Mutating a nanobody against a DUF3783 domain-containing protein

The target was a DUF3783 domain-containing protein from Acetoanaerobium: MEKIILYGLNDERTKQIHELLNNHGFENIKFISNEMSNCITGFLHDLDGYTPDRKDGVKAPEIEFMMISGFDGERINQLVSAFKTNQIERPVTSALTPSNKDWIFADLVNEVYEEHLYMTSQMNNQK

The starting nanobody, numbered sequentially like the target, was: QVQLVESGGGLVQAGGSLRLSCAASGRTYRVYAMGWFRQAPGKERESVAAIGWYGGKTHYADSVKGRFTISRDNSKNTVYLQMNSLKPEDTAVYYCAASLSLSRDIQELYDYWGQGTQVTVSS

In silico complex, binder last:
């Protein structure tokens, strides 16, 4: 079963992307609030055996993030093409894997964010 | 929005070395990862190596680990693939690709692709 998890979108982007995805035959879409971002990733993807456990004190930054599960390569191509042909900027995207399904979702989002911060600091050689 | 140009392919004897280059231009500030993929005749394209555009974290296919090294020159927006101890099974068209995604080994999540450069390893 295909699933798309979206996080960090403002209202305009939410409407834009939701309409894009629906118009291109993508139906299982879940929008994650910051409040829900401290849940286990597998739970947010509705995987069997996961509970709504949360990690207290974890906050995700406000950046756009899209996570997908249950897609084959043809469907990933169609998803990417939908954004590209409609000139809609695609959020940073990750696929669900055996290893990341057990992560707190916010930790995945923070990894994306800190990669950008780390590289900017390294390029400037200032800390 | 991002343009990629590969160079450095060619014919080499088994056990030899080649260095591939991929120059990136355009709006590169949104790129998360650069990767090398390869496609041998009659086979599907496969991931070879990837590097984080900003942080330098690397990923390698098991078949090339220890023989290939991916690196980046920040000042030139260029990514390299150093290929050592080449084998005939490394013969393929090698593609440079850039991604706006974390999933570095999933070719469908790479948004920009070069035209490819041929590597031929003779026995």
């Amino acid at each position: 079963m295909e699933k798309i998890i979206l996080y960090g979108l403002n209202d305009e982007r939410t409407k834009q992307i939701h309409e894009l995805l629906n118009n291109h035959g993508f139906e299982n879409i879940k929008f994650i609030s910051n409040e829900m971002s401290n849940c286990i990733t597998g739970f947010l993807h509705d995987l069997d055996g996961y509970t709504p456990d949360r990690k207290d004190g974890v906050k995700a930054p406000e950046i756009e993030f899209m996570m997908i599960s249950g897609f084959d390569g043809e469907r990933i191509n169609q998803l990417v093409s939908a954004f590209k042909t409609n000139q809609i900027e695609r959020p940073v995207t990750s696929a669900l894997t055996p290893s990341n399904k057990d992560w707190i979702f916010a930790d995945l989002v923070n990894e994306v964010y800190e990669e950008h911060l780390y590289m900017t600091s390294q390029m400037n050689n200032q800390k | 929005q991002v343009q990629l140009v590969e160079s450095g392919g060619g014919l080499v004897q088994a056990g030899g070395s080649l260095r591939l280059s991929c120059a990136a231009s355009g709006r590169t500030y949104r790129v998360y990862a650069m990767g090398w993929f390869r496609q041998a005749p009659g086979k599907e394209r496969e991931s070879v190596a990837a590097i984080g555009w900003y942080g330098g974290k690397t990923h390698y296919a098991d078949s090339v680990k220890g023989r290939f090294t991916i690196s980046r020159d920040n000042s030139k927006n260029t990514v390299y693939l150093q290929m050592n101890s080449l084998k005939p099974e490394d013969t393929a068209v090698y593609y440079c690709a850039a991604s706006l995604s974390l999933s570095r080994d999933i070719q469908e999540l790479y948004d920009y692709w070069g035209q490819g450069t041929q590597v031929t390893v003779s026995s």

All structures and binding effects described here were computed, and none was measured.

The first design combined Y29L, G52P and L100S, and was a poorer predicted binder than the starting nanobody, which remained the incumbent. It could not be placed reliably on the target. Of the replaced residues, Y29 in CDR1 had made no consistent contact, G52 in CDR2 had only grazed target E115, and L100 in CDR3 had brushed target R90 and V92. Such light contacts did not explain the loss, though proline in place of flexible glycine may have distorted CDR2.

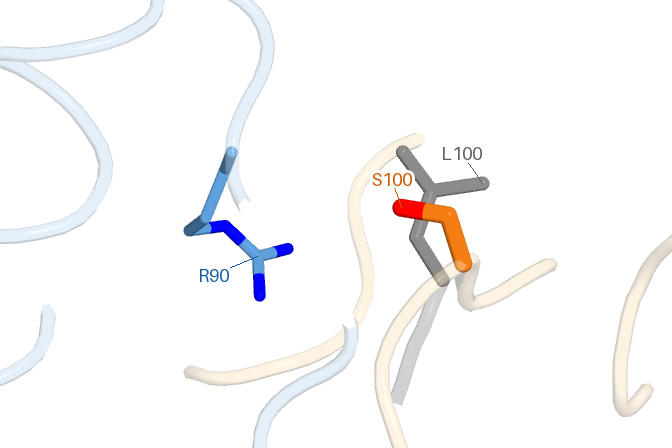
L100S near target R90, overlaid on the earlier pose, with the old side chain in gray, the new one in orange and the target in blue. These views use one predicted model apiece and draw its polar contacts as dashes; a bond that most other predictions lack is treated as absent in the text.

G55R, L100N and L102R together were predicted to strengthen binding. In CDR2, G55 had offered a backbone hydrogen bond to target E115, whereas R55 formed salt bridges with target E111 and E114. In CDR3, N100 hydrogen-bonded to the backbone of target R90. R102 kept the leucine's backbone pairing with target T93, lay against V92 and V112, and added salt bridges to E111 and E115.

Elsewhere, nanobody R27, Y29 and W53 gained contacts with target E89, M123 and M119, respectively, while K57 lost its salt bridge, S101 its bond to R90 and Y54 its contact with M119. Positive charge plausibly suited the target's acidic helix, although no mutation could be credited alone. This design became the incumbent.

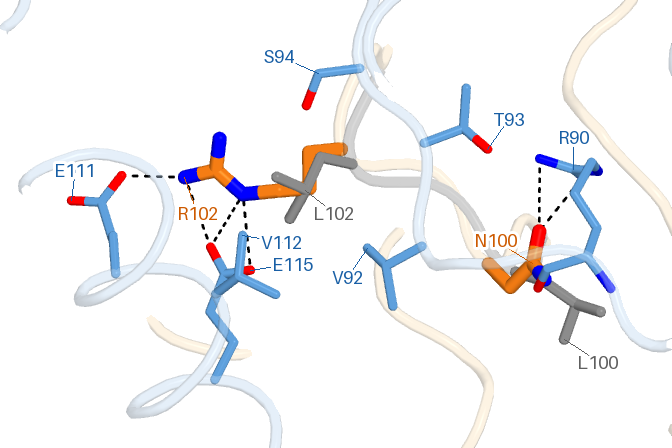
L102R and L100N among target R90, V92, T93, S94, E111, V112 and E115.

The next design carried Y54F, K57Q and E108V. It was strongly disfavored by the calculation and gave no dependable complex. In the incumbent, Y54 rested on target E114, E115 and Y118, K57 hardly reached target E111, and E108 in CDR3 lay against target G73, I76 and N77. The mutations removed a hydroxyl and two charges across separate patches, so the cause could not be located.

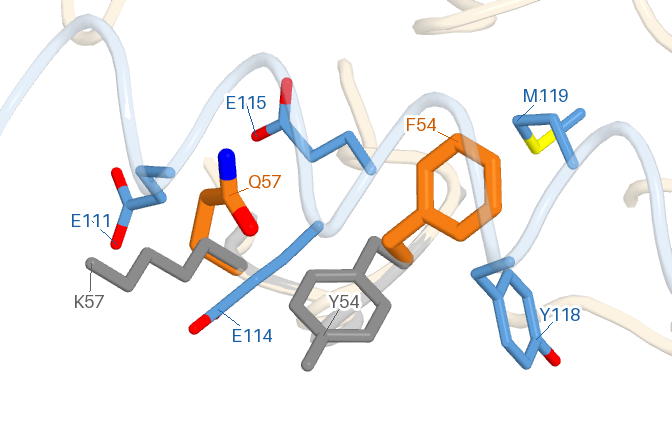
Y54F and K57Q overlaid on the earlier pose beside target E111, E114, E115, Y118 and M119.

R102Y, made alone, was predicted to diminish binding sharply, leaving the binding mode uncertain. Arginine had served two purposes, with its aliphatic stem against target V92 and V112 and its charged tip paired with target E111 and E115. Tyrosine could not supply those salt bridges. Since the uncharged leucine had been accommodated here at the start, the rigid ring may also have fitted poorly.

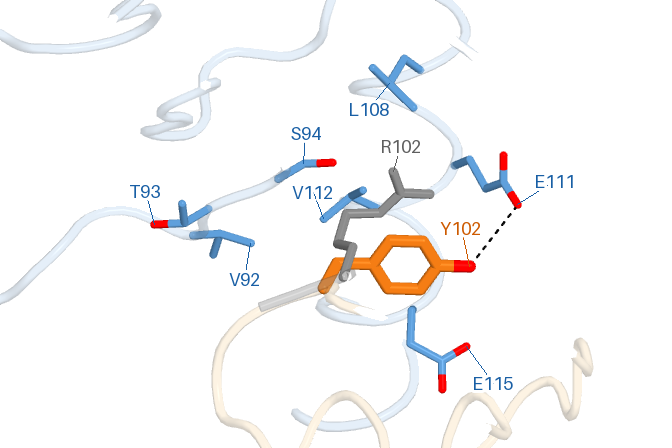
R102Y with target V92, T93, S94, E111, V112 and E115.

Y32W in CDR1 left predicted binding about the same, and the incumbent stayed. Tyrosine had contacted target V92 and E115, and the larger tryptophan also reached V112, H116 and M119. However, nanobody S101 lost its hydrogen bond to the backbone of target T93, and R102 no longer nestled against E115. The broader contact was perhaps offset by these losses in CDR3.

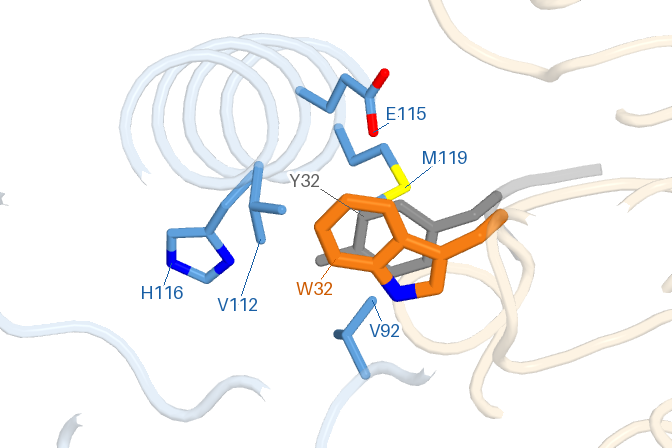
Y32W against target V92, V112, E115, H116 and M119.

A design with V31I, R55N and N100L was expected to reduce affinity greatly, and no trustworthy pose emerged. V31 in CDR1 had only skimmed target M119. The other mutations removed more substantial features: the charge with which R55 engaged target E111 and E114, and the amide with which N100 could bond to the backbone of target R90. Either loss may have contributed.

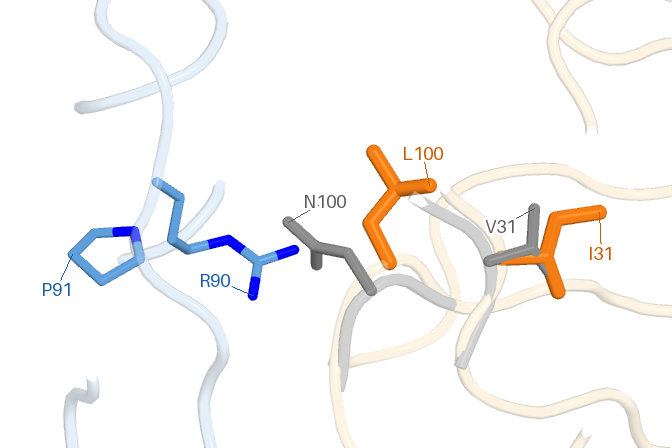
N100L and V31I, with target R90 and P91.

With R27G, Y54L and S101R, the nanobody was a much poorer predicted binder and had no well-defined position on the target. Glycine gave up the CDR1 salt bridge to target E89, and leucine replaced the ring lying on the acidic helix. S101 had fitted closely against target T93, hydrogen-bonding to its backbone, so a long arginine may have crowded that strand.

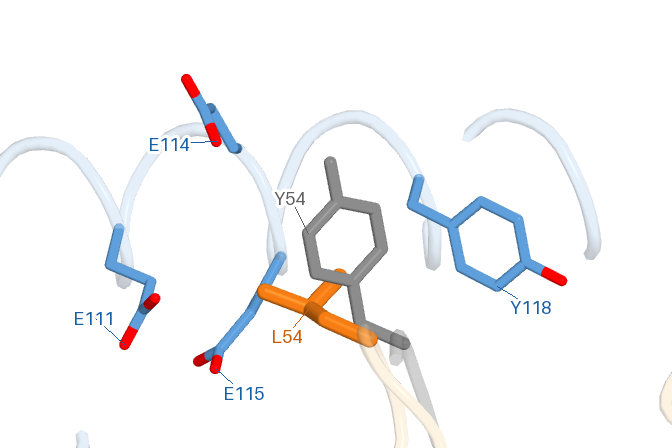
Y54L overlaid on the earlier pose near target E111, E114, E115 and Y118.

Y32S, Y54H, S103I and D111L were jointly predicted to weaken binding severely, again without a reliable complex. Besides altering position 54, they removed the Y32 ring from target V92 and E115, replaced the serine that hydrogen-bonded to the backbone of target A95, and eliminated the salt bridge from D111 in CDR3 to target R90. With so many interactions changed, none could be singled out.

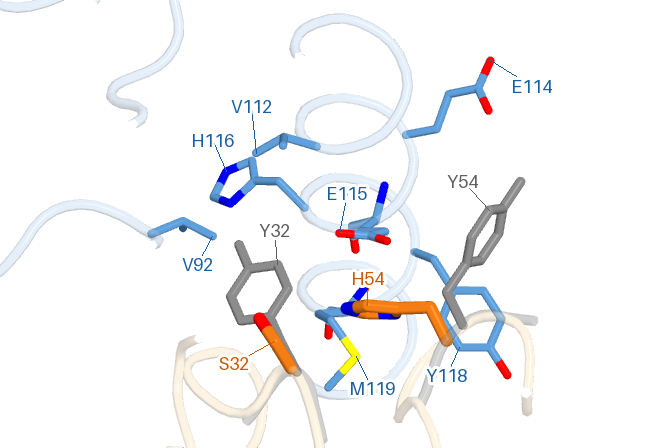
Y32S and Y54H overlaid on the earlier pose, with target V92, E114, E115, H116, Y118 and M119.

The calculation also heavily disfavored the combination of Y54N, S101L and D111Y, for which it found no convincing pose. Asparagine replaced the ring against target E114, E115 and Y118, leucine had no hydroxyl to offer the backbone of target T93, and tyrosine lacked the charge that paired with target R90. Losing these polar CDR3 anchors was one plausible cause.

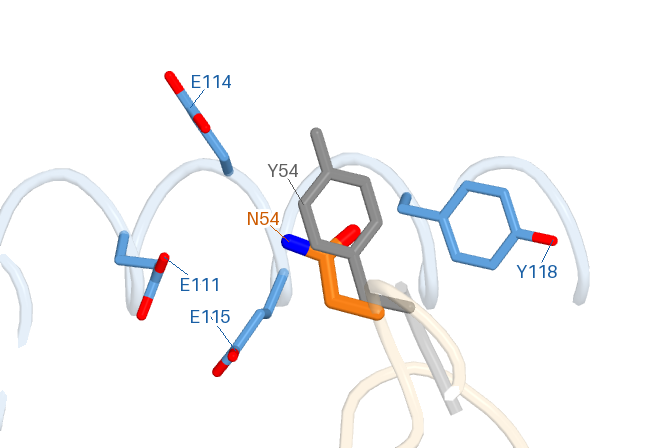
Y54N overlaid on the earlier pose beside target E111, E114, E115 and Y118.

Y54A on its own was predicted to boost binding and became the incumbent. Alanine still touched target E115 and Y118 but no longer reached E114. Its neighbor R55 now lay against target E111 and gained a salt bridge to E115, suggesting that the smaller residue let the arginine settle among the glutamates. The tyrosine was thus dispensable, and the earlier losses involving this position may have come from the accompanying mutations.

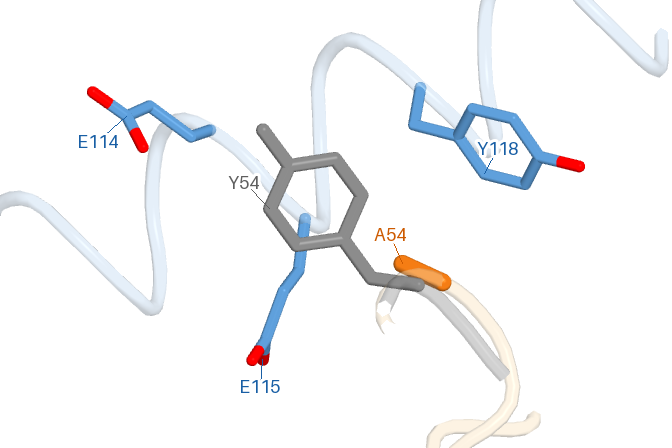
Y54A next to target E114, E115 and Y118.

Introducing R27Y, R55W, S103R and I106L was expected to reduce affinity drastically, and the complex could not be modelled with confidence. R27 had paired with target E89, and R55 with E114 and E115, and neither aromatic replacement could form a salt bridge. Arginine also added bulk where S103 met the backbone of target A95. The conservative change at I106 in CDR3, which only brushed target I76 and A95, seemed a less likely cause.

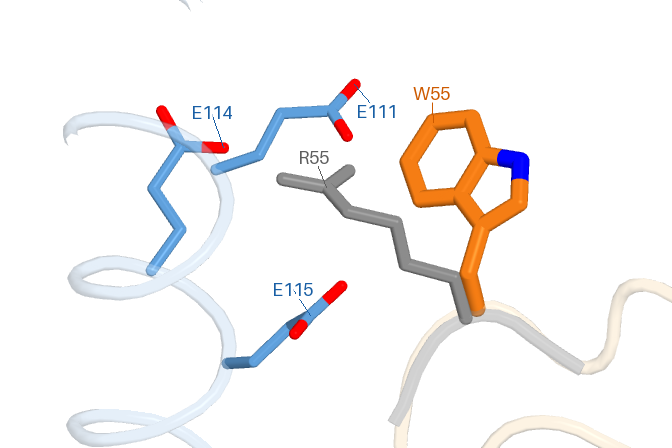
R55W overlaid on the earlier pose by target E111, E114 and E115.

The single mutation S99A in CDR3 was predicted to weaken binding greatly and left no credible pose. The contacts did not explain this, because S99 had no persistent partner on the target. Its hydroxyl may have helped hold the loop in shape, a role that interface contacts would not reveal.

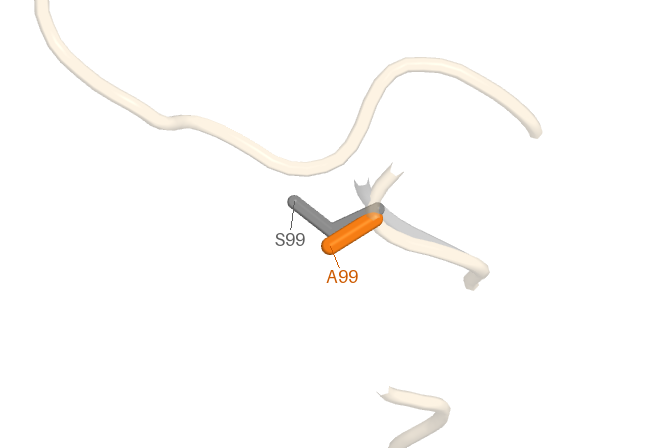
S99A overlaid on the earlier pose, with no target residue close enough to be drawn.

V31I, this time alone, made no appreciable difference to predicted binding and was not adopted. Isoleucine grazed target M119 just as valine had, while nanobody R30 lost its close contact with target E89. This near-neutral result suggested that the earlier loss with V31I, R55N and N100L came mainly from the other two mutations.

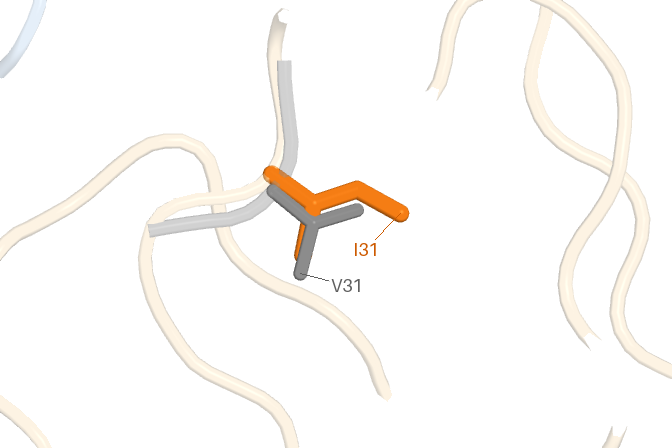
V31I, with no target residue near enough to be drawn.

A design bearing Y32V, N100V, S101I and R102G was a far poorer predicted binder, with no dependable placement. In the incumbent, nanobody residues 100 to 102 ran along the target's strand, hydrogen-bonding to R90, T93 and S94, while R102 also paired with target E111 and E115. The mutations stripped away these polar side chains, and glycine may have loosened the backbone pairing. Valine also offered less surface than Y32 had to target V92, E115 and M119.

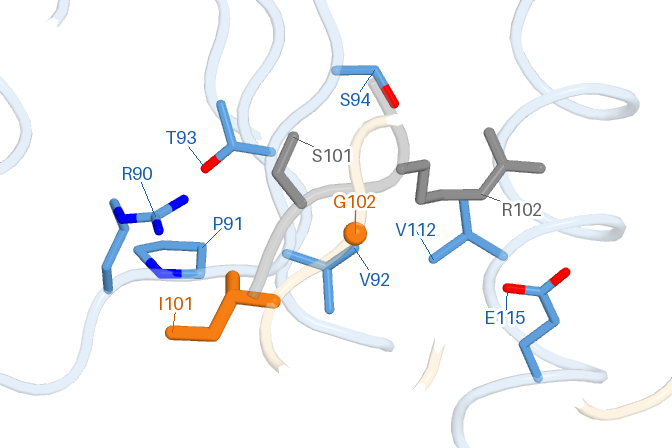
R102G and S101I with target R90, V92, T93, S94, V112 and E115.

Y29D, V31I, S103D and R104L together were expected to enhance affinity, and all were carried into the new incumbent. D103 preserved the serine's hydrogen bond to the backbone of target A95 and added close contact with S94 and A95. D29 touched target M123 as tyrosine had, I31 still only skimmed M119, and neither arginine nor leucine at position 104 in CDR3 made a lasting contact. The closer fit of D103 was the visible gain, but it was never tested separately.

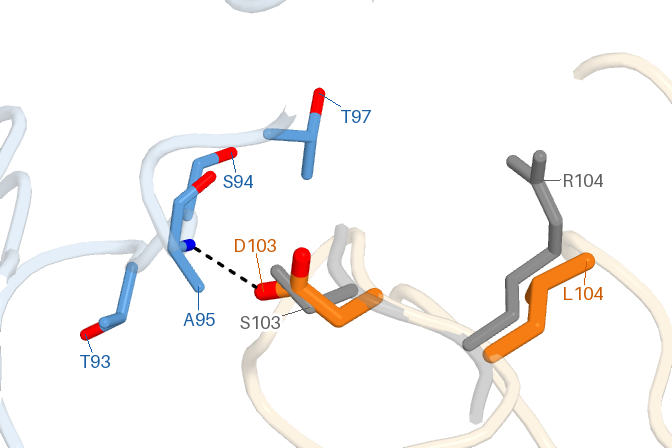
S103D and R104L near target T93, S94, A95 and T97.

T28M, A54W and E108Q were together predicted to diminish binding, so the incumbent was kept. M28 in CDR1 lost the threonine's faint contact with target M123, while Q108 met target G73, I76 and N77 as glutamate had. W54 lay against target Y118, M119 and Q122 instead of E115 and Y118. Although nanobody Y32 gained contact with target V112, W53 lost target M119, and R55 lost both its close fit against target E111 and its hydrogen bond to that backbone. The bulky tryptophan may have displaced its neighbors, consistent with the benefit of alanine here.

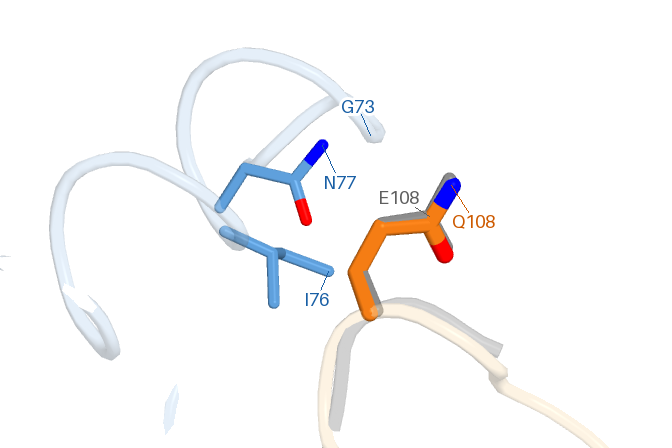
E108Q against target G73, I76 and N77.

The best design overall carried Y29D, V31I, Y54A, G55R, L100N, L102R, S103D and R104L. It was a far better predicted binder than the starting nanobody, with a confidently modelled interface. Its sequence was: QVQLVESGGGLVQAGGSLRLSCAASGRTDRIYAMGWFRQAPGKERESVAAIGWARGKTHYADSVKGRFTISRDNSKNTVYLQMNSLKPEDTAVYYCAASNSRDLDIQELYDYWGQGTQVTVSS

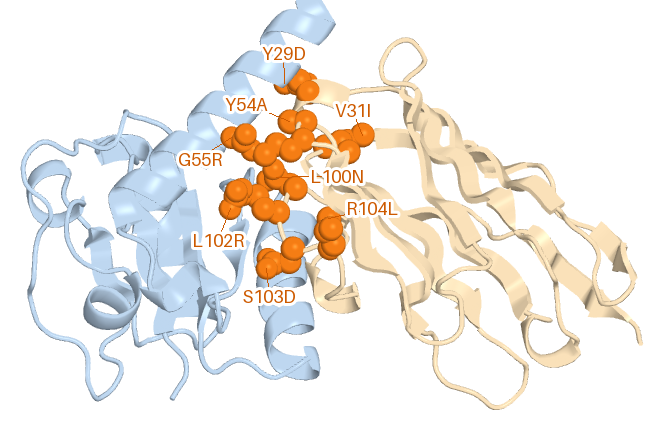
The whole final complex, with the target in pale blue, the nanobody in pale orange and the side chains that differ from the start as orange spheres.

Overall, the predictions favored a nanobody that met the target's acidic helix with positive charge and its neighboring strand with hydrogen bonds. Arginines at nanobody positions 55 and 102 engaged target E111, E114 and E115, helped by a small alanine at 54. Compact polar residues at 100, 101 and 103 followed the target from R90 to A95, with backbone pairing at T93. An aromatic residue at 32 covered target V92 and M119. Around this core, nanobody R27 and R30 paired with target E89, D111 paired with target R90, and E108 and L109 rested on target I76, though these were not tested individually.

The clearest changes to avoid were tyrosine at nanobody position 102 and alanine at 99, each strongly disfavored alone. Evidence from combined mutations also argued against removing the charge at 55, putting tryptophan at 54, or placing bulky or hydrophobic residues at 100, 101 and 103. Extra bulk at 31 or 32 brought no predicted gain by itself.